# Mutations in a nanobody modelled against a Streptomyces integrase

The target was an integrase from Streptomyces, possibly a single domain of it.

Target sequence: MDPNTFPRDLVEAQTAWYDAYWQLASASPANGTATYRRRLQELSRIIAGHPYWQTPAGTPAARMALKELARIQVRP

Starting nanobody, numbered sequentially rather than by an antibody scheme: QVQLQESGGGVVGPGGSLRLACAFSGRTSSIRPAAWFRQTPGEERDFVAAIRLSDGRTSYGDFVEGRFTITRDNAKNTVNLQMNFLKPEDTADYYCAAIADIDEDLSKLYWGQGTQVTVSS

Modelled complex:
């Protein structure tokens, strides 16, 4: 009945992904961009492998909404 | 519970303008971001614009190219989309969306029912 309900751990992982992405874009190259890149890779695996996407609610529309609405929440 | 209701769709000629509104009702204080998406038949929904309701920060889909403006009116519990310089490819159903936390383990994405925008050539 409610296909657009997201687990909080999925929402938090997507939000953290954007936070790490922003930190990478703002980081000095001399101070460890590899850490942020590794974090992004880890978060990408968590998000892509999340069980939610194997449920009927895990549609392409739900994925796009999660991404854009999480992205706007992260402060620049 | 939160309910979203779109309005303002219609038919315009190329280069015309429309203003869409999304009215929130119910437990609206839990809403953090709101957005507009659009969909043509047979395609996936496409991102148009988002706004963070706490401070009004916005973002837009690339195809918008400065033609649309998303705004909020917290006193009226609405989010609006001003669409200018409309093109035939802007023809779509426009949906508003919002995410609110409903408990410690769950967040919910709410969609409106959509409002049709038709730009006839």
């Amino acid at each position: 009945m409610d296909p657009n309900t997201f687990p909080r751990d999925l929402v938090e992982a997507q939000t953290a992904w954007y936070d790490a992405y922003w930190q990478l874009a703002s980081a000095s190259p001399a101070n460890g961009t590899a850490t942020y890149r590794r974090r992004l890779q880890e978060l990408s695996r968590i998000i892509a492998g999340h069980p939610y996407w194997q449920t009927p609610a895990g549609t392409p529309a739900a994925r796009m909404a999660l991404k854009e609405l999480a992205r706007i929440q992260v402060r620049p | 519970q939160v309910q979203l209701q779109e309005s303002g769709g219609g038919v315009v000629g190329p280069g015309g303008s429309l203003r869409l509104a999304c009215a929130f009702s119910g437990r609206t204080s839990s809403i953090r971001p709101a957005a507009w998406f659009r969909q043509t038949p047979g395609e996936e929904r496409d991102f148009v614009a988002a706004i963070r309701l706490s401070d009004g920060r916005t973002s837009y889909g690339d195809f918008v190219e400065g033609r649309f403006t998303i705004t909020r009116d917290n006193a009226k519990n609405t989010v609006n989309l001003q669409m200018n310089f409309l093109k035939p490819e802007d023809t779509a159903d426009y949906y508003c969306a919002a995410i609110a936390d409903i408990d410690e383990d769950l967040s919910k994405l709410y969609w409106g029912q959509g409002t049709q925008v038709t730009v006839s050539s």

Structures and binding effects were computed, not measured, with a model's score of the interface deciding each comparison.

## The three binder loops

P33I, in CDR1, gave lower predicted affinity than the starting design, which remained the current lead. Neither could be placed reliably on the target, so no contact explains the difference.

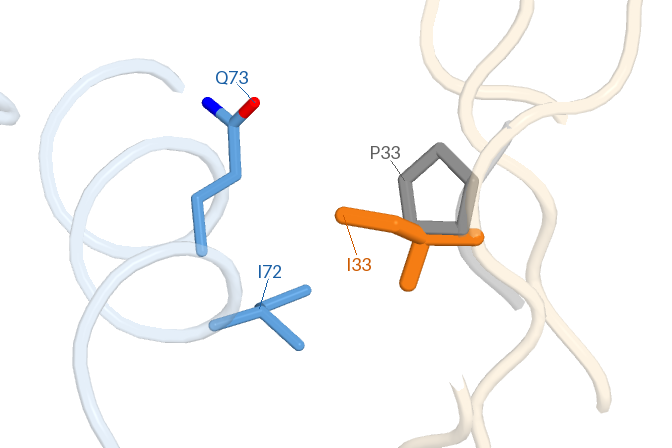
P33I near target I72 and Q73, with the old binder overlaid on the new pose (old side chain gray, new side chain orange, target residues blue). Only one of the repeated predictions is pictured each time, with dashes for its possible hydrogen bonds; only those that persist from model to model count as bonds in the text.

Combining P33Q with the CDR2 mutations R52Y and S59E left the score essentially unchanged. The binding mode stayed uncertain, and the mutant was not kept.

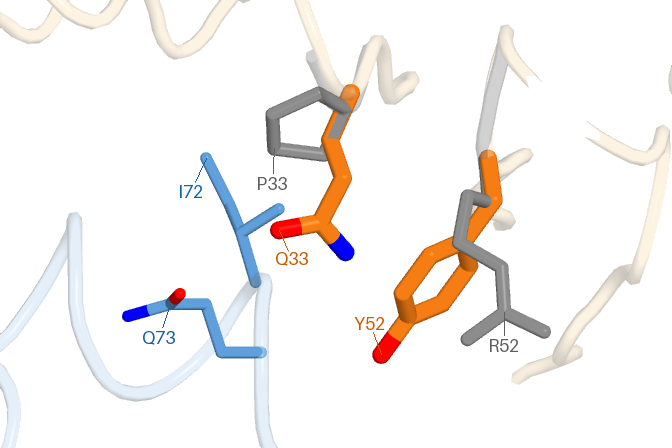
R52Y and P33Q with target I72 and Q73, the old binder overlaid on the new pose.

The CDR3 mutant D101R/L109R was inferior by the score. It replaced an acidic and a hydrophobic side chain with two positive ones, but without a dependable pose neither change could be tied to a contact.

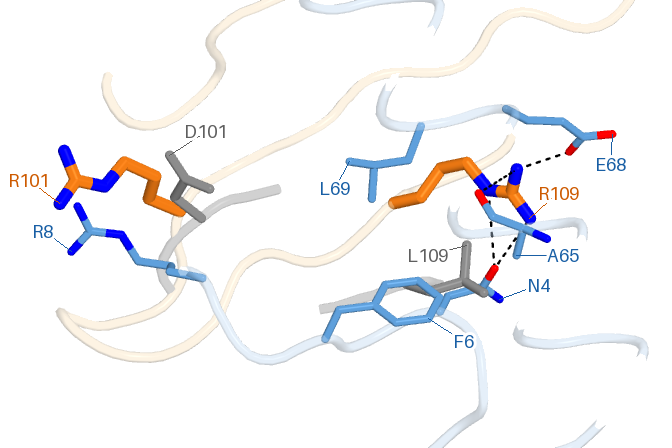
L109R and D101R with target N4, F6, R8, A65, E68 and L69.

S59F made no appreciable difference to predicted affinity. An aromatic ring at this CDR2 position did not settle the binder's placement, and the starting design was retained.

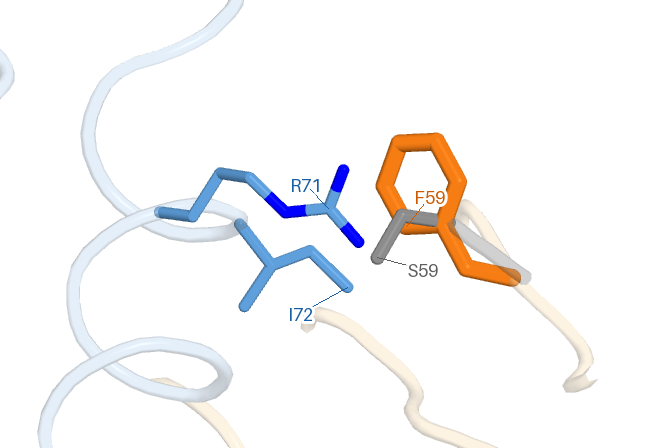
S59F with target R71 and I72.

The mutant P33T/R52P was far superior by the score and became the current lead. The binder now had a well-defined pose, with its T33 resting against I72 on a target helix, while its P52 made no consistent contact. Threonine offers a methyl group suited to an isoleucine neighbour. Removing a proline from CDR1 and adding one to CDR2 may also have reshaped the loops, but the two mutations' contributions could not be separated.

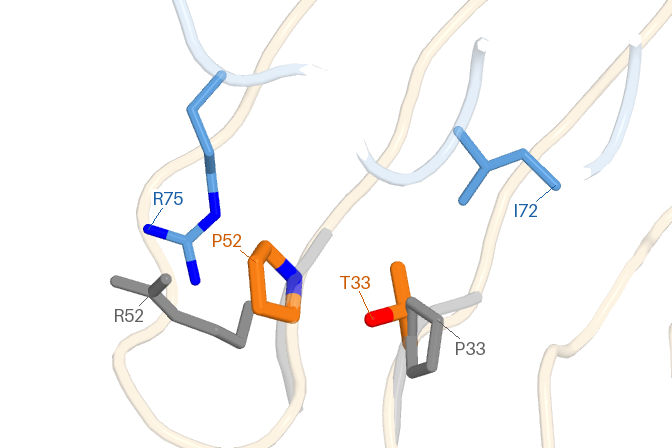
R52P and P33T with target I72 and R75, the old binder overlaid on the new pose.

## The target's N-terminal strand and C-terminal helix

A35G in CDR1, together with D105H and L106V in CDR3, scored on a par with the current lead and was set aside. Glycine gave up the contact of binder A35 with target I72. Binder V106 only grazed target T5, F6 and R8, where leucine had packed against T5. Binder H105 preserved the main-chain hydrogen bond with target R8, as expected of a bond that uses neither side chain. Target R8 also lost its bond to the binder's E104 backbone and came near the like-charged binder R32, with no evident net cost.

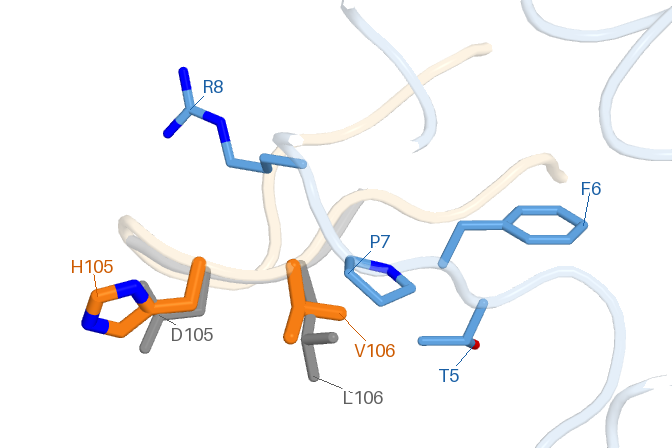
D105H and L106V with target T5, F6, P7 and R8.

Predicted affinity was far lower for R32W/R57Y. In the current lead, R32 of CDR1 hydrogen-bonded to target Q73, and R57 of CDR2 lightly brushed target R75. With both arginines replaced by aromatics, the pose was no longer reliable. The rigid rings may have fitted poorly near these polar residues, though neither could be singled out.

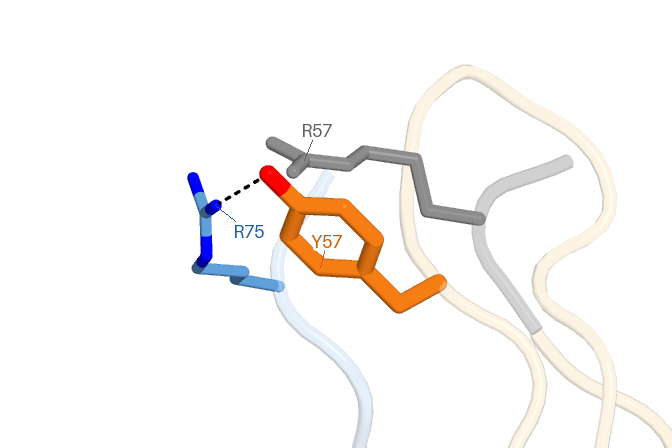
R57Y with target R75.

The triple mutant T33L/P52Q/S107N was far inferior by the score. Binder L33 reached target Q73 and P76 as well as I72, and binder Q52, like the proline, had no stable partner. In CDR3, N107 kept the main-chain bond with target F6 and added contact with target V11, while binder L109 lost its packing against target E68. These changes do not readily explain so large a drop, and they show that added contacts need not improve a design.

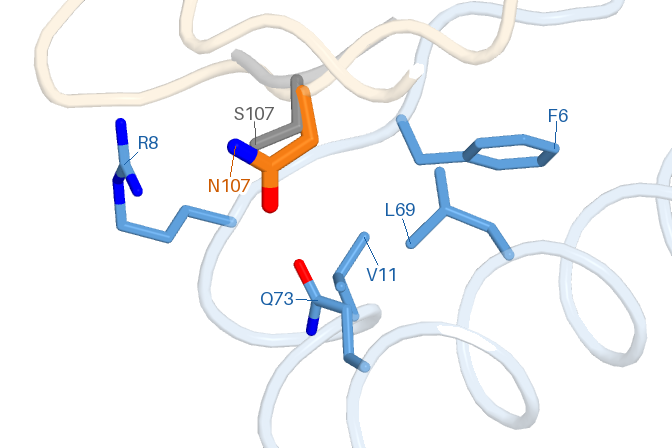
S107N with target F6, R8, V11, L69 and Q73.

D55R, in CDR2, lowered predicted affinity. Neither side chain engaged the target consistently, so direct contacts offer no explanation. One possibility is that the charge reversal was unfavourable in a loop lying near target R75.

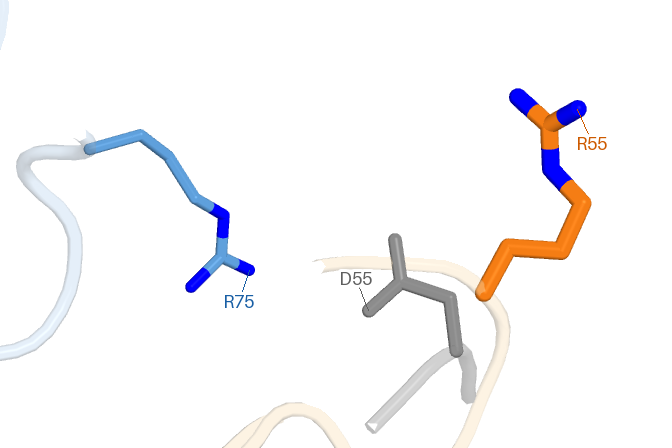
D55R with target R75.

The CDR3 pair D103E/L106M was comparable to the current lead by the score and was not adopted. The flexible methionine lay along target T5, F6 and P7, where leucine had met only T5. Binder position 103 lost its faint contact with target R8, binder E104 its backbone bond to that arginine, and binder L109 its contact with target E68. Gains and losses may have cancelled.

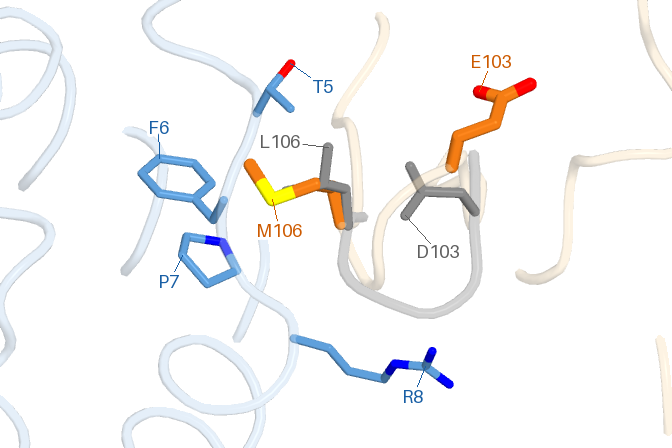
L106M and D103E with target T5, F6, P7 and R8.

With one mutation in each CDR, R32P/A50L/K108R had far lower predicted affinity. Beforehand, binder R32 bonded to target Q73, binder A50 lay just within reach of target I72, and binder K108 formed a salt bridge with target D2. The mutant could not be placed with confidence. Proline cannot replace arginine as a hydrogen-bond donor, and leucine may have crowded I72. K108R conserved the charge, but its effect was not isolated.

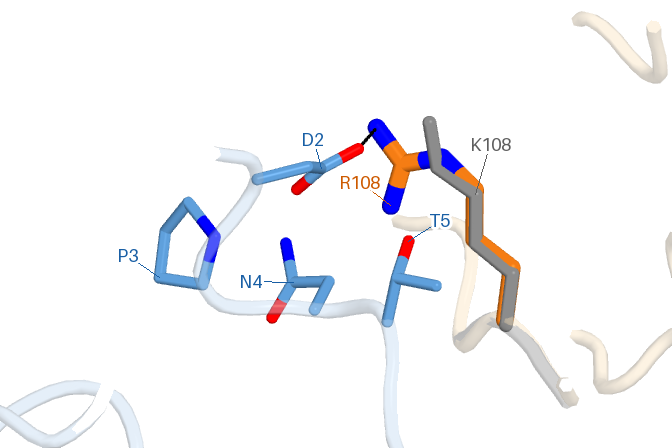
K108R with target D2, P3, N4 and T5.

P52R/I99V/K108Q proved inferior by the score. Binder R52 found no steady partner, and the shorter V99 in CDR3 kept target L69 and I72 but lost Q73. Neutral Q108 exchanged the salt bridge to target D2 for hydrogen bonds and packing with target N4 and T5. Elsewhere, binder R57 replaced binder S59 against target P76, and binder L109 shifted from target E68 to A65. The missing salt bridge is a plausible cause, though only one of several.

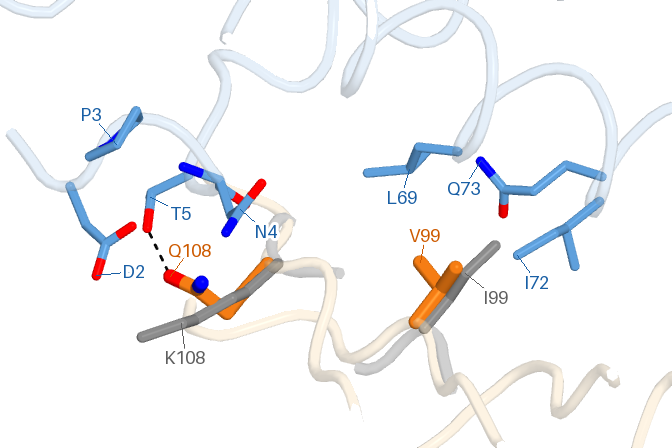
K108Q and I99V with target D2, N4, T5, L69, I72 and Q73.

## CDR1 and CDR3 against the target helices

The single mutation T33Y raised predicted affinity and was carried into the current lead. Tyrosine packed against both I72 and Q73 of the target, whereas threonine had reached only I72. Binder K108 gained contact with target T5, and binder R32 lost its hydrogen bond to Q73, which was evidently dispensable here. A flat ring with a polar tip may suit this partly hydrophobic, partly polar surface. Size alone seems an insufficient explanation, since isoleucine and leucine had appeared here in inferior mutants, albeit in different backgrounds.

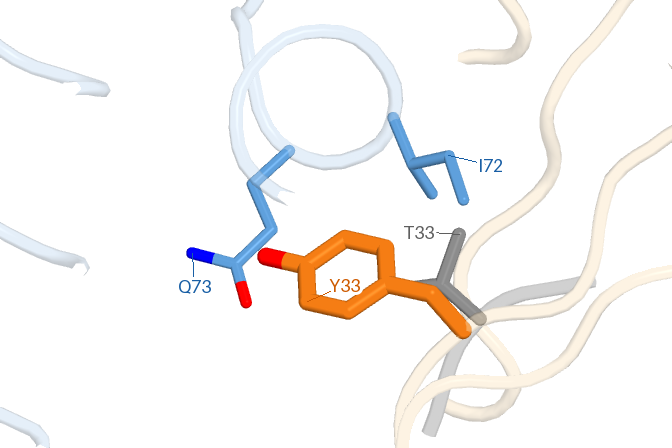
T33Y with target I72 and Q73.

The CDR3 mutant I99V/D101R/S107V was superior by the score and took over as the current lead. Binder V107 retained serine's main-chain bond with target F6 and added packing against target R8, V11 and L69. Binder V99 again held target L69 and I72 while losing Q73. Binder R101 packed against target R8 despite their like charges, where aspartate had made only marginal contact, and the binder's D103 backbone lost its bond to R8. Valine favours extended backbones and could cover the hydrophobic patch at target V11 and L69, making S107V an attractive explanation, but it was not tested alone.

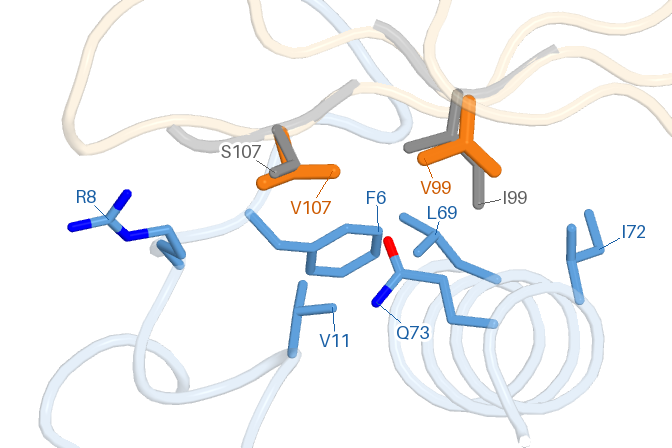
S107V and I99V with target F6, R8, V11, L69, I72 and Q73.

## CDR2 and position 104 of CDR3

The reversion P52R left predicted affinity about the same, and proline was retained. Arginine brought a positive charge near target R75, where proline had no lasting contact. Proline was therefore not required in this background, whatever its role alongside T33.

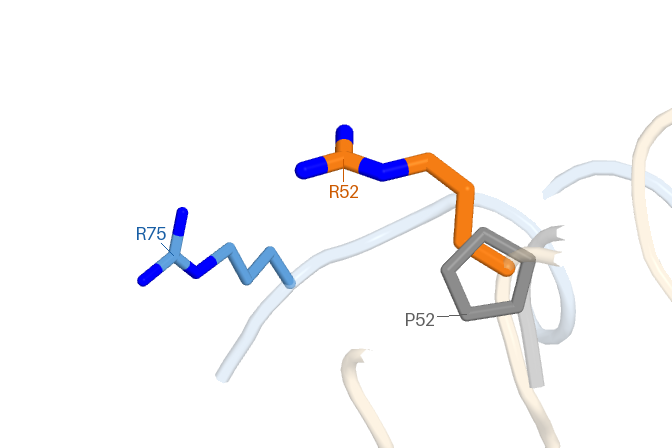
P52R with target R75.

Pairing P52R with E104D also matched the current lead by the score, and neither mutation was kept. Binder R52 again approached target R75. Binder D104 preserved both the negative charge and the backbone hydrogen bond to target R8, which probably made side-chain length unimportant.

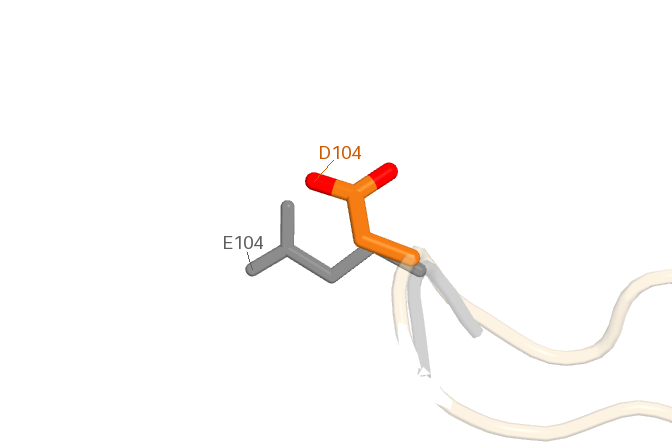
E104D in the P52R/E104D mutant, with no target residue near enough to draw.

G56D had little effect on predicted affinity and was not carried forward. Neither residue at this CDR2 position held a contact with the target. Binder L109 lost its packing against target A65 without an apparent penalty.

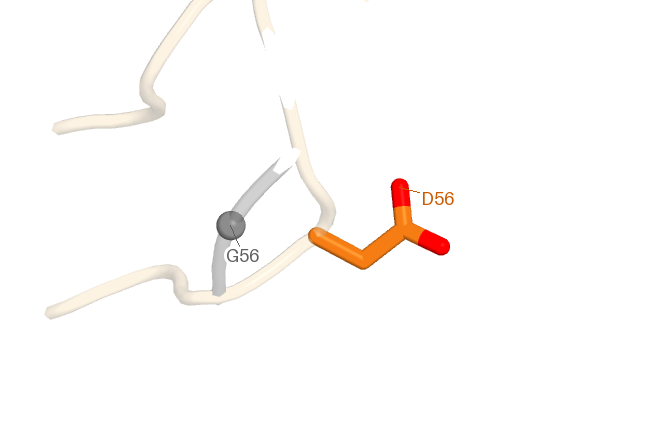
G56D, with no target residue near enough to draw.

The combination G56D/E104D was roughly equivalent by the score, leaving the current lead in place. Binder D56 remained without a regular partner, and the binder's D104 backbone still bonded to target R8, consistent with the tolerance already seen at both positions.

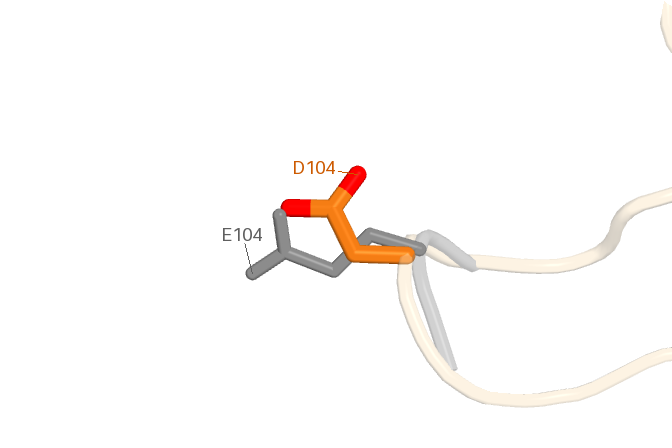
E104D in the G56D/E104D mutant, with no target residue near enough to draw.

## The whole interface

The best design carried P33Y, R52P, I99V, D101R and S107V. It was far superior to the starting nanobody by the score, and its interface was predicted with confidence.

Final sequence: QVQLQESGGGVVGPGGSLRLACAFSGRTSSIRYAAWFRQTPGEERDFVAAIPLSDGRTSYGDFVEGRFTITRDNAKNTVNLQMNFLKPEDTADYYCAAVARIDEDLVKLYWGQGTQVTVSS

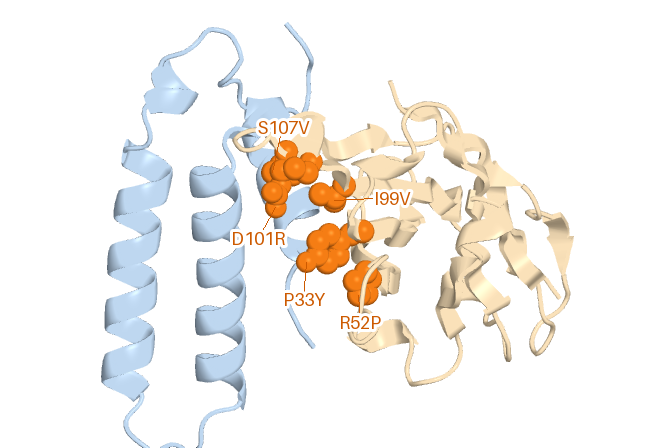
The final complex, with the target in pale blue, the binder in pale orange and side chains that differ from the start as orange spheres.

The predictions favoured a binder that covers the target's C-terminal helix with aromatic and small hydrophobic side chains. Target I72 was central, surrounded by binder Y33, A35, F37, F47, A50 and V99. The nanobody framework extended this surface, with F37 and W111 against target E68, F47 against R71 and E44 against M64. Tyrosine at binder position 33 had the clearest support, being the only gain traced to a single mutation.

They also favoured a CDR3 that runs along the target's N-terminal segment, with binder residues 105, 107 and 109 forming main-chain bonds to target R8, F6 and N4, respectively. In the best design, hydrophobic V107 and L109 tied this loop to target L69, and the positive K108 paired with target D2. Binder positions 56 and 103 to 106 tolerated the substitutions tried, as did position 52 in the final background, but offered no gain.

The predictions argued against arginine at binder position 55 and, in the starting background, isoleucine at 33. Less certainly, because the mutations came in groups, they disfavoured aromatics at both 32 and 57, glutamine at 108, arginine at 109, and the combinations T33L/P52Q/S107N and R32P/A50L/K108R.